# Designing a nanobody against a Sphingobacterium N-acetyltransferase

The target, an N-acetyltransferase from Sphingobacterium (possibly one domain of it): MEIVLTDTRNITADQILPLYEANAWSAAQKSDRLLKGLINSHSLITAWNGDILVGLGNAISDGHLVVYYPHLLVLPSYQGKGIGHLIMDKMQQIYKDFHMQMLTADGKAIDFYKKVGFERAGQTEPMWIYSGGDH

The starting nanobody: QVQLQESGGGLVQAGGSLRLSCAASGSNSPIYMDGWYRQAPGKQRELVAHSGVVVKPDYADSVKGRFTISRDNAKNTVYLQMNSLKPEDTAVYYCNALMSVTDTLWVLYWGQGTQVTVSS

Here is the predicted structure of the unmutated complex.
């Protein structure tokens, strides 16, 4: 197995949907908006096995002070091979000197993000208006 | 052609130490990310240790305090120092390394594996 990482924006909906569906993300239900959102990210790192997209992560940023990491996904069959760690290290290289790097994580992902240097934001709590299809 | 080759495995008594090496050949590009994984018979491959450019070294809970990952960029070589070895550390150990091919393309290479056997 030979995994390649790249920052290409040359991706298609047919390539991204299997990744999101395998991870059961509600964003897969809005494939046109999902693709447009990924392509317009401040940073997008994709991981490939041949023509198969096996992982990705994106970042939204003002380019100067703050960055938010909305998505980090790896195909279940490719998990445990360090792909998520590789993507996040590339992202943290880009944003190393920023005032804040932030994300939200569900309970399963919290341990992963702690291992790559994130912590809970103390007494600060995230606030959102959520329009996902599973609510 | 970039190739990763592990060395330093073998048979060791419990409580002993081994130092694994993983040498990259066929490229002068720096190693951006490196990791060690292991697979015991009948088990899934598991992460042992990894490190990166920015992210500090991290270890599986089962090896914390006993194993240390390090890197010599001048030699394009990654190391895993394994101390206080236990029979449950018996496995084939694999290294990997993410290396730049171009400014925008990075490839994750894997070694062929080296057997570590810890006897009581």
């Amino acid at each position: 197995m030979e995994i390649v990482l790249t920052d290409t924006r040359n991706i298609t909906a047919d390539q991204i949907l299997p990744l999101y569906e395998a991870n059961a993300w509600s964003a897969a239900q809005k494939s046109d908006r999902l693709l447009k959102g990924l392509i317009n990210s401040h940073s997008l790192i994709t991981a490939w096995n041949g023509d198969i997209l096996v992982g990705l992560g994106n970042a939204i940023s003002d380019g100067h002070l703050v960055v938010y990491y909305p998505h980090l996904l790896v195909l279940p069959s490719y998990q445990g091979k360090g792909i998520g760690h590789l993507i996040m290290d590339k992202m943290q290289q880009i944003y190393k000197d920023f005032h804040m790097q932030m994300l939200t994580a569900d309970g399963k992902a919290i341990d992963f993000y702690k291992k790559v240097g994130f912590e809970r934001a103390g007494q600060t709590e995230p606030m959102w208006i959520y329009s996902g299809g599973d609510h | 052609q970039v190739q990763l080759q592990e060395s330093g495995g073998g048979l060791v008594q419990a409580g002993g130490s081994l130092r694994l090496s993983c040498a990259a050949s066929g490229s002068n590009s720096p190693i951006y990310m490196d990791g060690w994984y292991r697979q015991a018979p009948g088990k899934q491959r598991e992460l042992v240790a990894h490190s990166g450019v920015v992210v500090k070294p991290d270890y599986a809970d089962s090896v914390k305090g006993r194993f240390t990952i390090s890197r010599d960029n001048a030699k394009n070589t990654v190391y895993l120092q394994m101390n206080s070895l236990k029979p449950e550390d018996t496995a084939v150990y694999y290294c990997n390394a993410l290396m730049s091919v171009t400014d925008t393309l990075w490839v994750l290479y894997w070694g062929q594996g080296t057997q570590v056997t810890v006897s009581s």

The site has two main parts. A target helix carrying H85, L86, D89, K90 and Q93 faces the nanobody's CDR1 and CDR2, while the target's N-terminal stretch, I3 to D7, pairs with CDR3 through backbone hydrogen bonds. Numbering is sequential along each chain, without an antibody scheme.

Nothing here has been tested at the bench: all structures and effects on binding are model predictions. Every mutation is in the nanobody, and each variant is compared with the parent, the best design up to that point.

## CDR2 and the rim of the site

The first variant pairs N28D in CDR1 with V55I in CDR2, and it is predicted to stabilize the complex greatly. Residue 28 makes no lasting contact in either form. V55 lies against target H85, D89 and V116, with a backbone hydrogen bond to D89. Isoleucine keeps all of this and also reaches M88 and Q92. Fuller packing by the extra carbon is a plausible explanation, although neither mutation is tested alone. Both are carried forward.

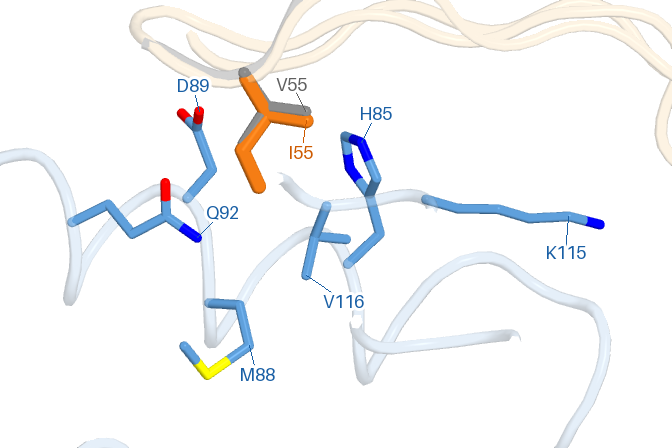
V55I among target H85, M88, D89, Q92, K115 and V116, with the old side chain gray, the new one orange and target residues blue. Throughout, dashed lines are the polar contacts of just the one model drawn; a bond that most other predictions lack is treated as absent in the text.

D58E, in CDR2, ranks lower than the parent. D58 rests against target K115, and the longer glutamate adds a salt bridge to it. The CDR3 residue T104 also gains a backbone hydrogen bond with target D7. These gains do not explain the decline, and D58 stays.

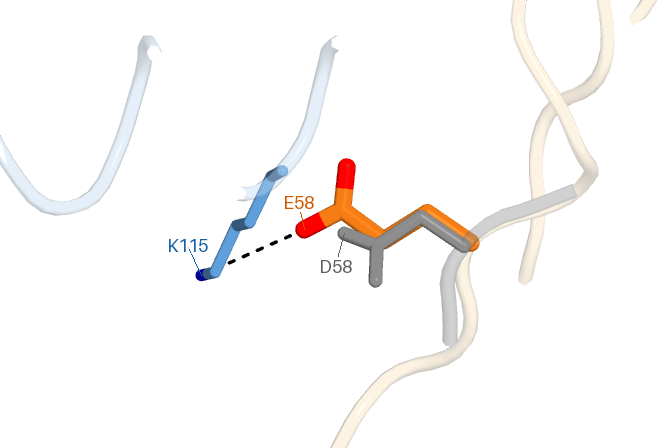
D58E beside target K115.

The CDR3 pair V107T and Y109M is predicted to be deleterious. V107 touches target E2 and V4, whereas the more polar threonine keeps only E2. Y109 grazes E2, and methionine makes no stable contact. Contacts also shift farther away, where framework Y37 loses its hydrogen bond to the backbone of target K81. Poorer nonpolar cover of the strand may contribute, but the two mutations cannot be separated.

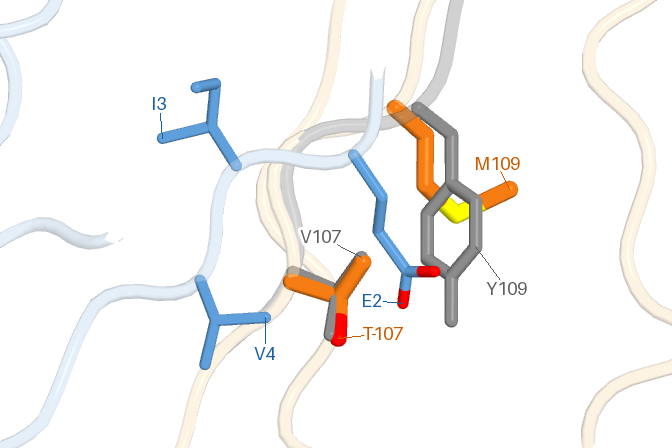
V107T and Y109M near target E2, I3 and V4.

## Facing the target helix

G52I, in CDR2, is predicted to be severely damaging. The parent's glycine only brushes target H85 and D89. With isoleucine, the nanobody cannot be placed on the target with confidence, so there are no new contacts to interpret.

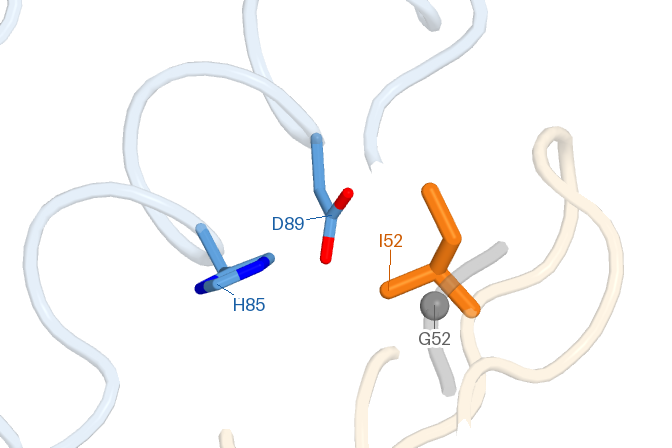
G52I with target H85 and D89.

For G52S, the predicted effect is strongly negative as well, and the binding mode is again uncertain. Since even serine is not accepted, position 52 probably either has no room for a side chain or needs a backbone shape that favors glycine. A residue can matter while making very little contact.

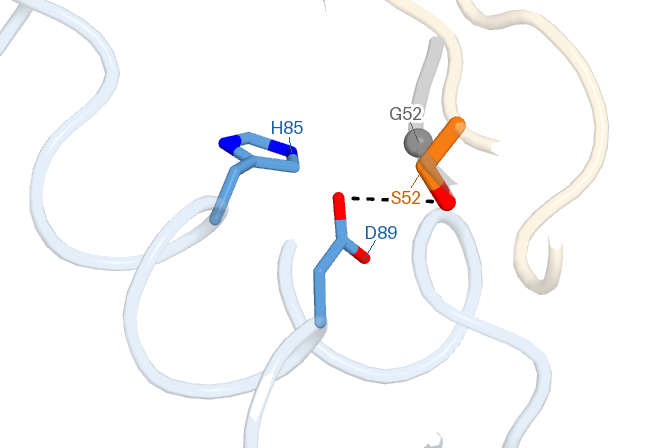
G52S with target H85 and D89.

Y32E, in CDR1, is predicted to be beneficial. The tyrosine leans on target Q93, and the glutamate gives up that contact for a salt bridge with K90. Elsewhere, T104 gains the backbone hydrogen bond with target D7, and V107 loses touch with target V4. Pairing an acid with the lysine seems to suit this face of the helix better than an aromatic ring does. This variant becomes the parent.

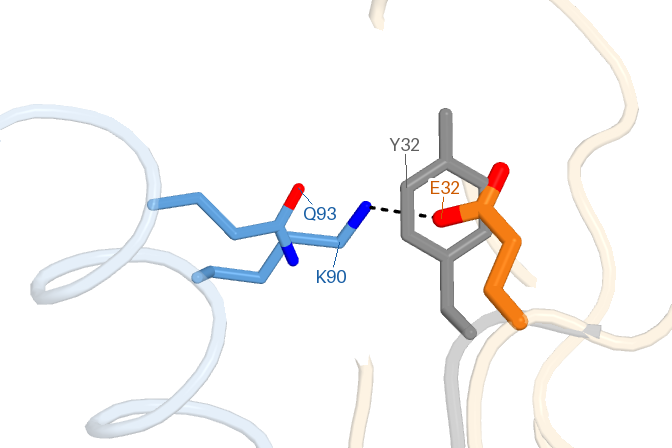
Y32E near target K90 and Q93.

L98R, in CDR3, is predicted to destabilize the complex severely. L98 sits against target L5 and L86, a hydrophobic patch where strand and helix meet. The arginine variant yields no reliable arrangement of the two proteins. A likely reason is the cost of forcing a long, charged side chain between leucines.

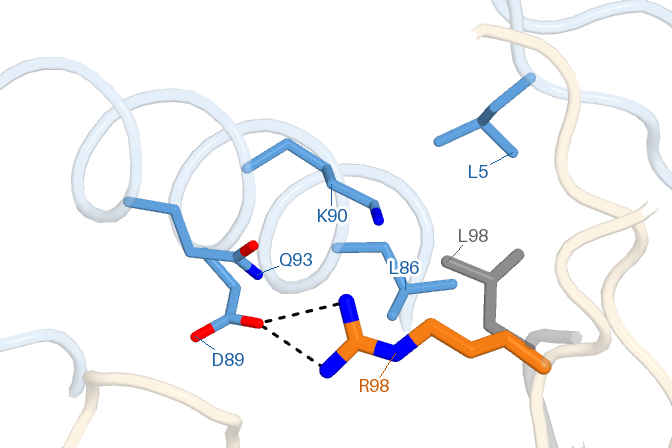
L98R with target L5, L86, D89, K90 and Q93.

## Along CDR3 and the neighboring loops

N96V, at the base of CDR3, is predicted to be neutral. The asparagine has only a glancing contact with target K81, and the valine has no persistent partner. V107 regains target V4 while Y109 loses target E2. The side chain at 96 appears to contribute little, and the parent is kept.

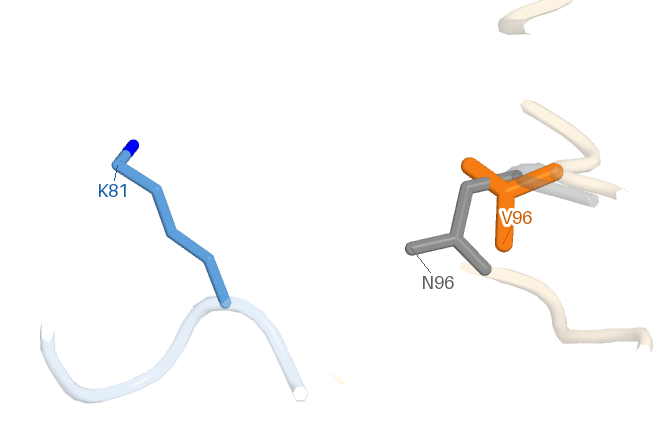
N96V near target K81.

Combining V54H in CDR2 with T104K in CDR3 gives a variant that ranks far lower. V54 lies against target Q92 and Q93 and hydrogen-bonds to D89 through its backbone. Histidine keeps these interactions and adds packing against D89 and K96. K104 forms a salt bridge with target D7, but loses the threonine's backbone bond to D7 and its contact with T8. Meanwhile V53 slips off target Q93, and I55 off target H85. The larger histidine may unsettle CDR2, though either mutation could be responsible.

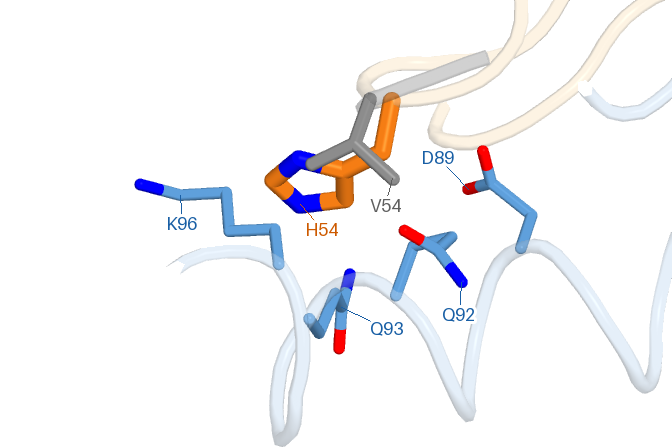
V54H with target D89, Q92, Q93 and K96.

M33D, in CDR1, is predicted to be advantageous. Methionine touches target L86, D89 and K90. Aspartate keeps L86 and D89, but brings its negative charge close to that of D89, which would ordinarily be unfavorable. A shorter side chain may fit better here, or nearby K90 may offset the charge, but the contacts do not account for the gain. D33 joins the parent.

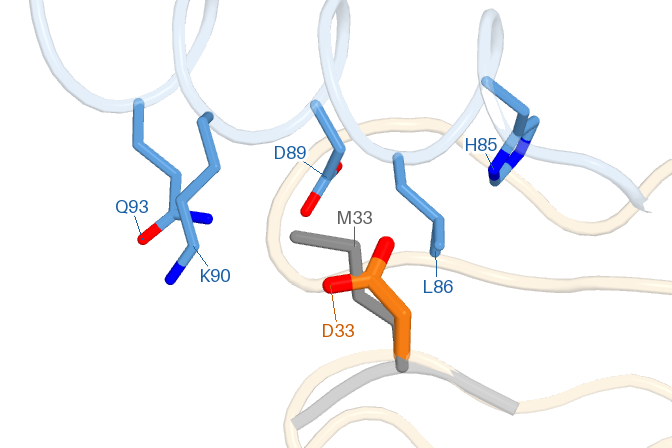
M33D with target H85, L86, D89, K90 and Q93.

T104N is predicted to be tolerated, with no real gain. Asparagine keeps the backbone hydrogen bond to target T6 and still touches D7, but loses the backbone bond to D7 and the contact with T8. The lysine at 104 has these same losses, so they alone are unlikely to explain that variant's large drop. T104 is retained.

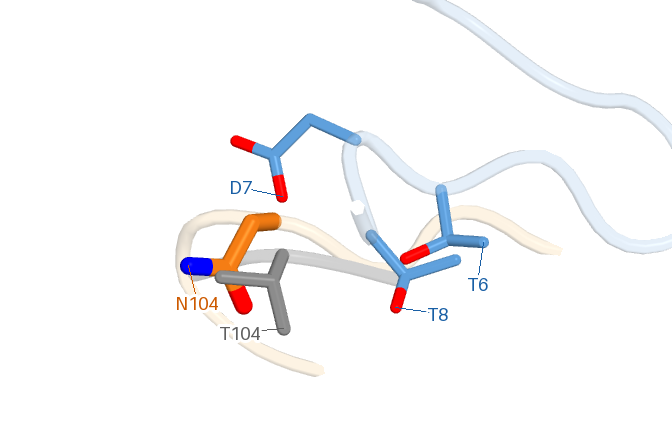
T104N alongside target T6, D7 and T8.

## Polar contacts around the helices

With E32D, the ranking is essentially unchanged. Both acids form the salt bridge with target K90, which suggests that charge matters more than length here, perhaps because the flexible lysine can meet either. The parent keeps E32.

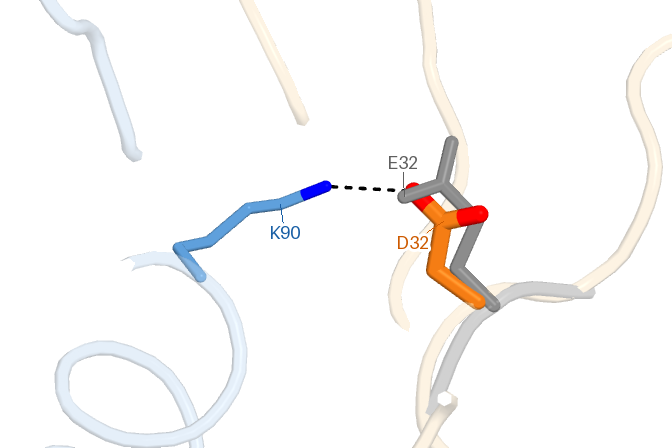
E32D beside target K90.

D58E returns, now in a parent carrying E32 and D33, and is predicted to be neutral. As before, glutamate adds a salt bridge to the existing contact with target K115. The outcome varies with the background, but the ion pair brings no improvement in either case, possibly because it sits at the rim and competes with water. D58 remains.

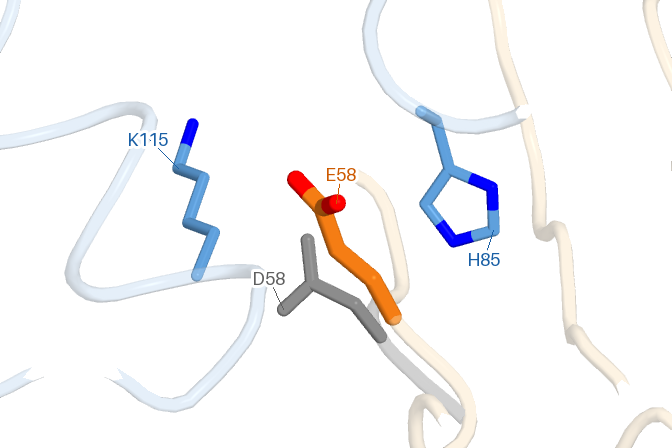
D58E with target H85 and K115.

H50Y, in CDR2, has a negligible predicted effect. Either ring lies against target H85. With tyrosine present, D58 gains a hydrogen bond to H85 while I55 loses contact with it. The target histidine seems to accept either aromatic neighbor, and H50 stays.

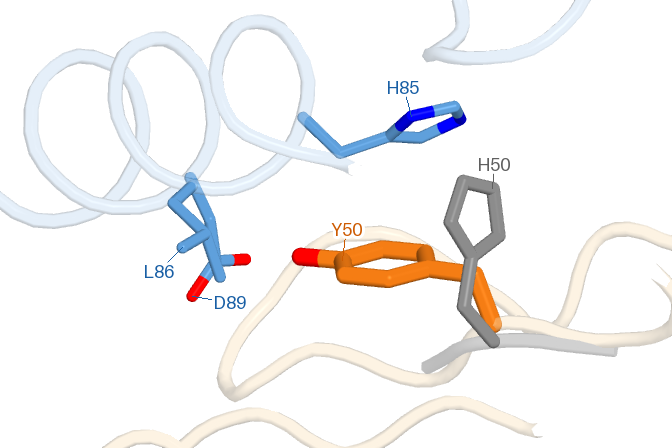
H50Y with target H85, L86 and D89.

## Backbone hydrogen bonds and their surroundings

I55P is predicted to be highly deleterious. Isoleucine fits among target H85, M88, D89, Q92 and V116, whereas proline holds no lasting contact at all. The backbone hydrogen bonds to D89 disappear at both 55 and its neighbor V54. Proline has no amide hydrogen to donate and restricts the backbone, so it probably disrupts the loop's grip on D89 as well as removing the packing.

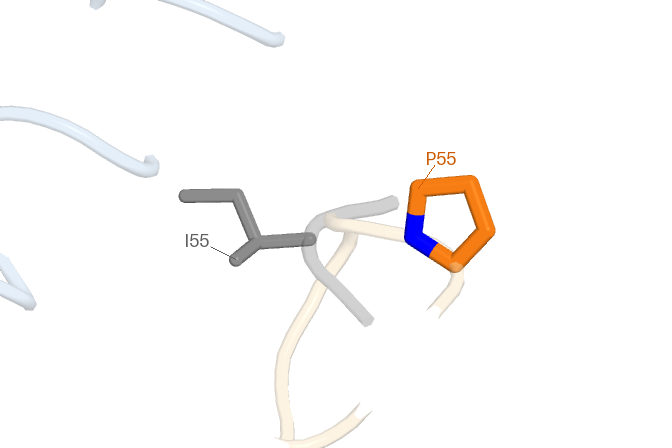
I55P, with the old binder laid onto the new pose and no target residue close enough to be drawn.

D33N in CDR1 together with L105E in CDR3 ranks about level with the parent. N33 still touches target L86 and replaces the close approach of like charges with a hydrogen bond to D89. E105 lies against target V4 as leucine does, although L108 loses its packing against target I3. A negative charge at 33 may therefore be unnecessary, but opposing effects of the two mutations could be cancelling. Neither is kept.

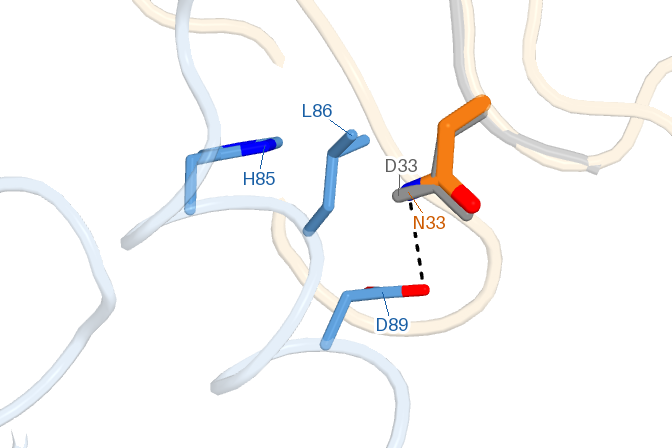
D33N with target H85, L86 and D89.

L105Y is predicted to be neutral. Tyrosine preserves the leucine's contact with target V4, while the adjacent W106 loses touch with target D7. Leucine, glutamate and tyrosine all make the V4 contact, which suggests a partly exposed position with few demands. The parent is unchanged.

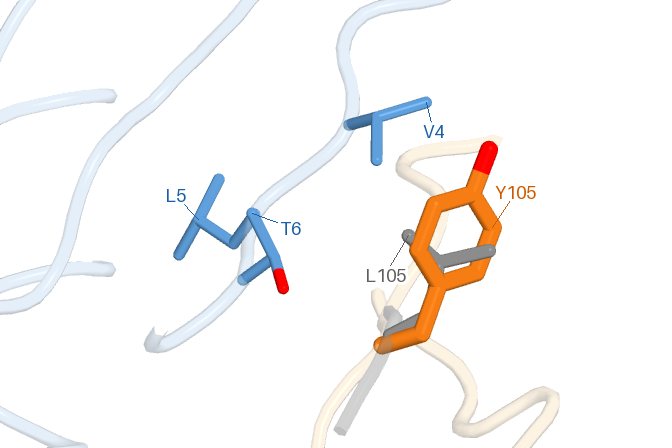
L105Y alongside target V4, L5 and T6.

## The interface as a whole

The best design carries N28D, Y32E, M33D and V55I. It ranks far higher than the starting nanobody, and its interface is predicted with confidence.

Its sequence: QVQLQESGGGLVQAGGSLRLSCAASGSDSPIEDDGWYRQAPGKQRELVAHSGVVIKPDYADSVKGRFTISRDNAKNTVYLQMNSLKPEDTAVYYCNALMSVTDTLWVLYWGQGTQVTVSS

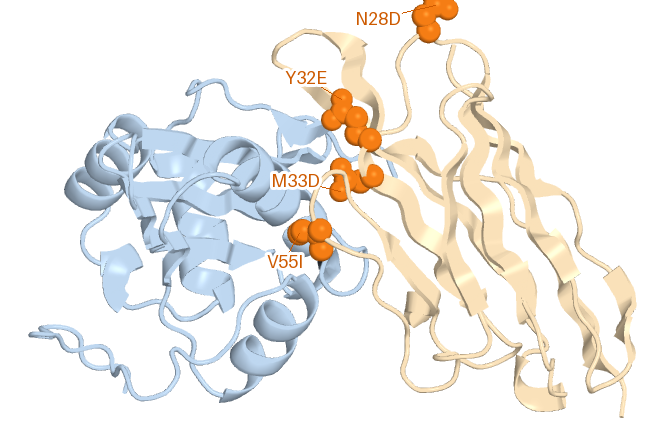
The final complex, with the target pale blue, the nanobody pale orange and the side chains that differ from the start as orange spheres.

Against the target helix, the predictions favor a CDR2 whose backbone at 53 to 55 hydrogen-bonds to target D89, with glycine at 52 and a branched hydrophobic residue at 55 reaching toward target M88 and V116. In CDR1 they favor an acid of either length at 32, facing target K90, and a short polar residue at 33. Position 50 accepts histidine or tyrosine against target H85.

Along the target strand, the favored designs keep the backbone pairing of W106 and L108 with target L5 and I3, and a hydrophobic L98 against target L86. Positions 96 and 105 appear permissive, and 104 accepts threonine or asparagine.

The predictions argue against a side chain at 52, arginine at 98, proline at 55, and the combinations V54H with T104K and V107T with Y109M. They also give no reason to add salt bridges indiscriminately: the one to target K90 accompanies a predicted gain, while those to target K115 and D7 do not.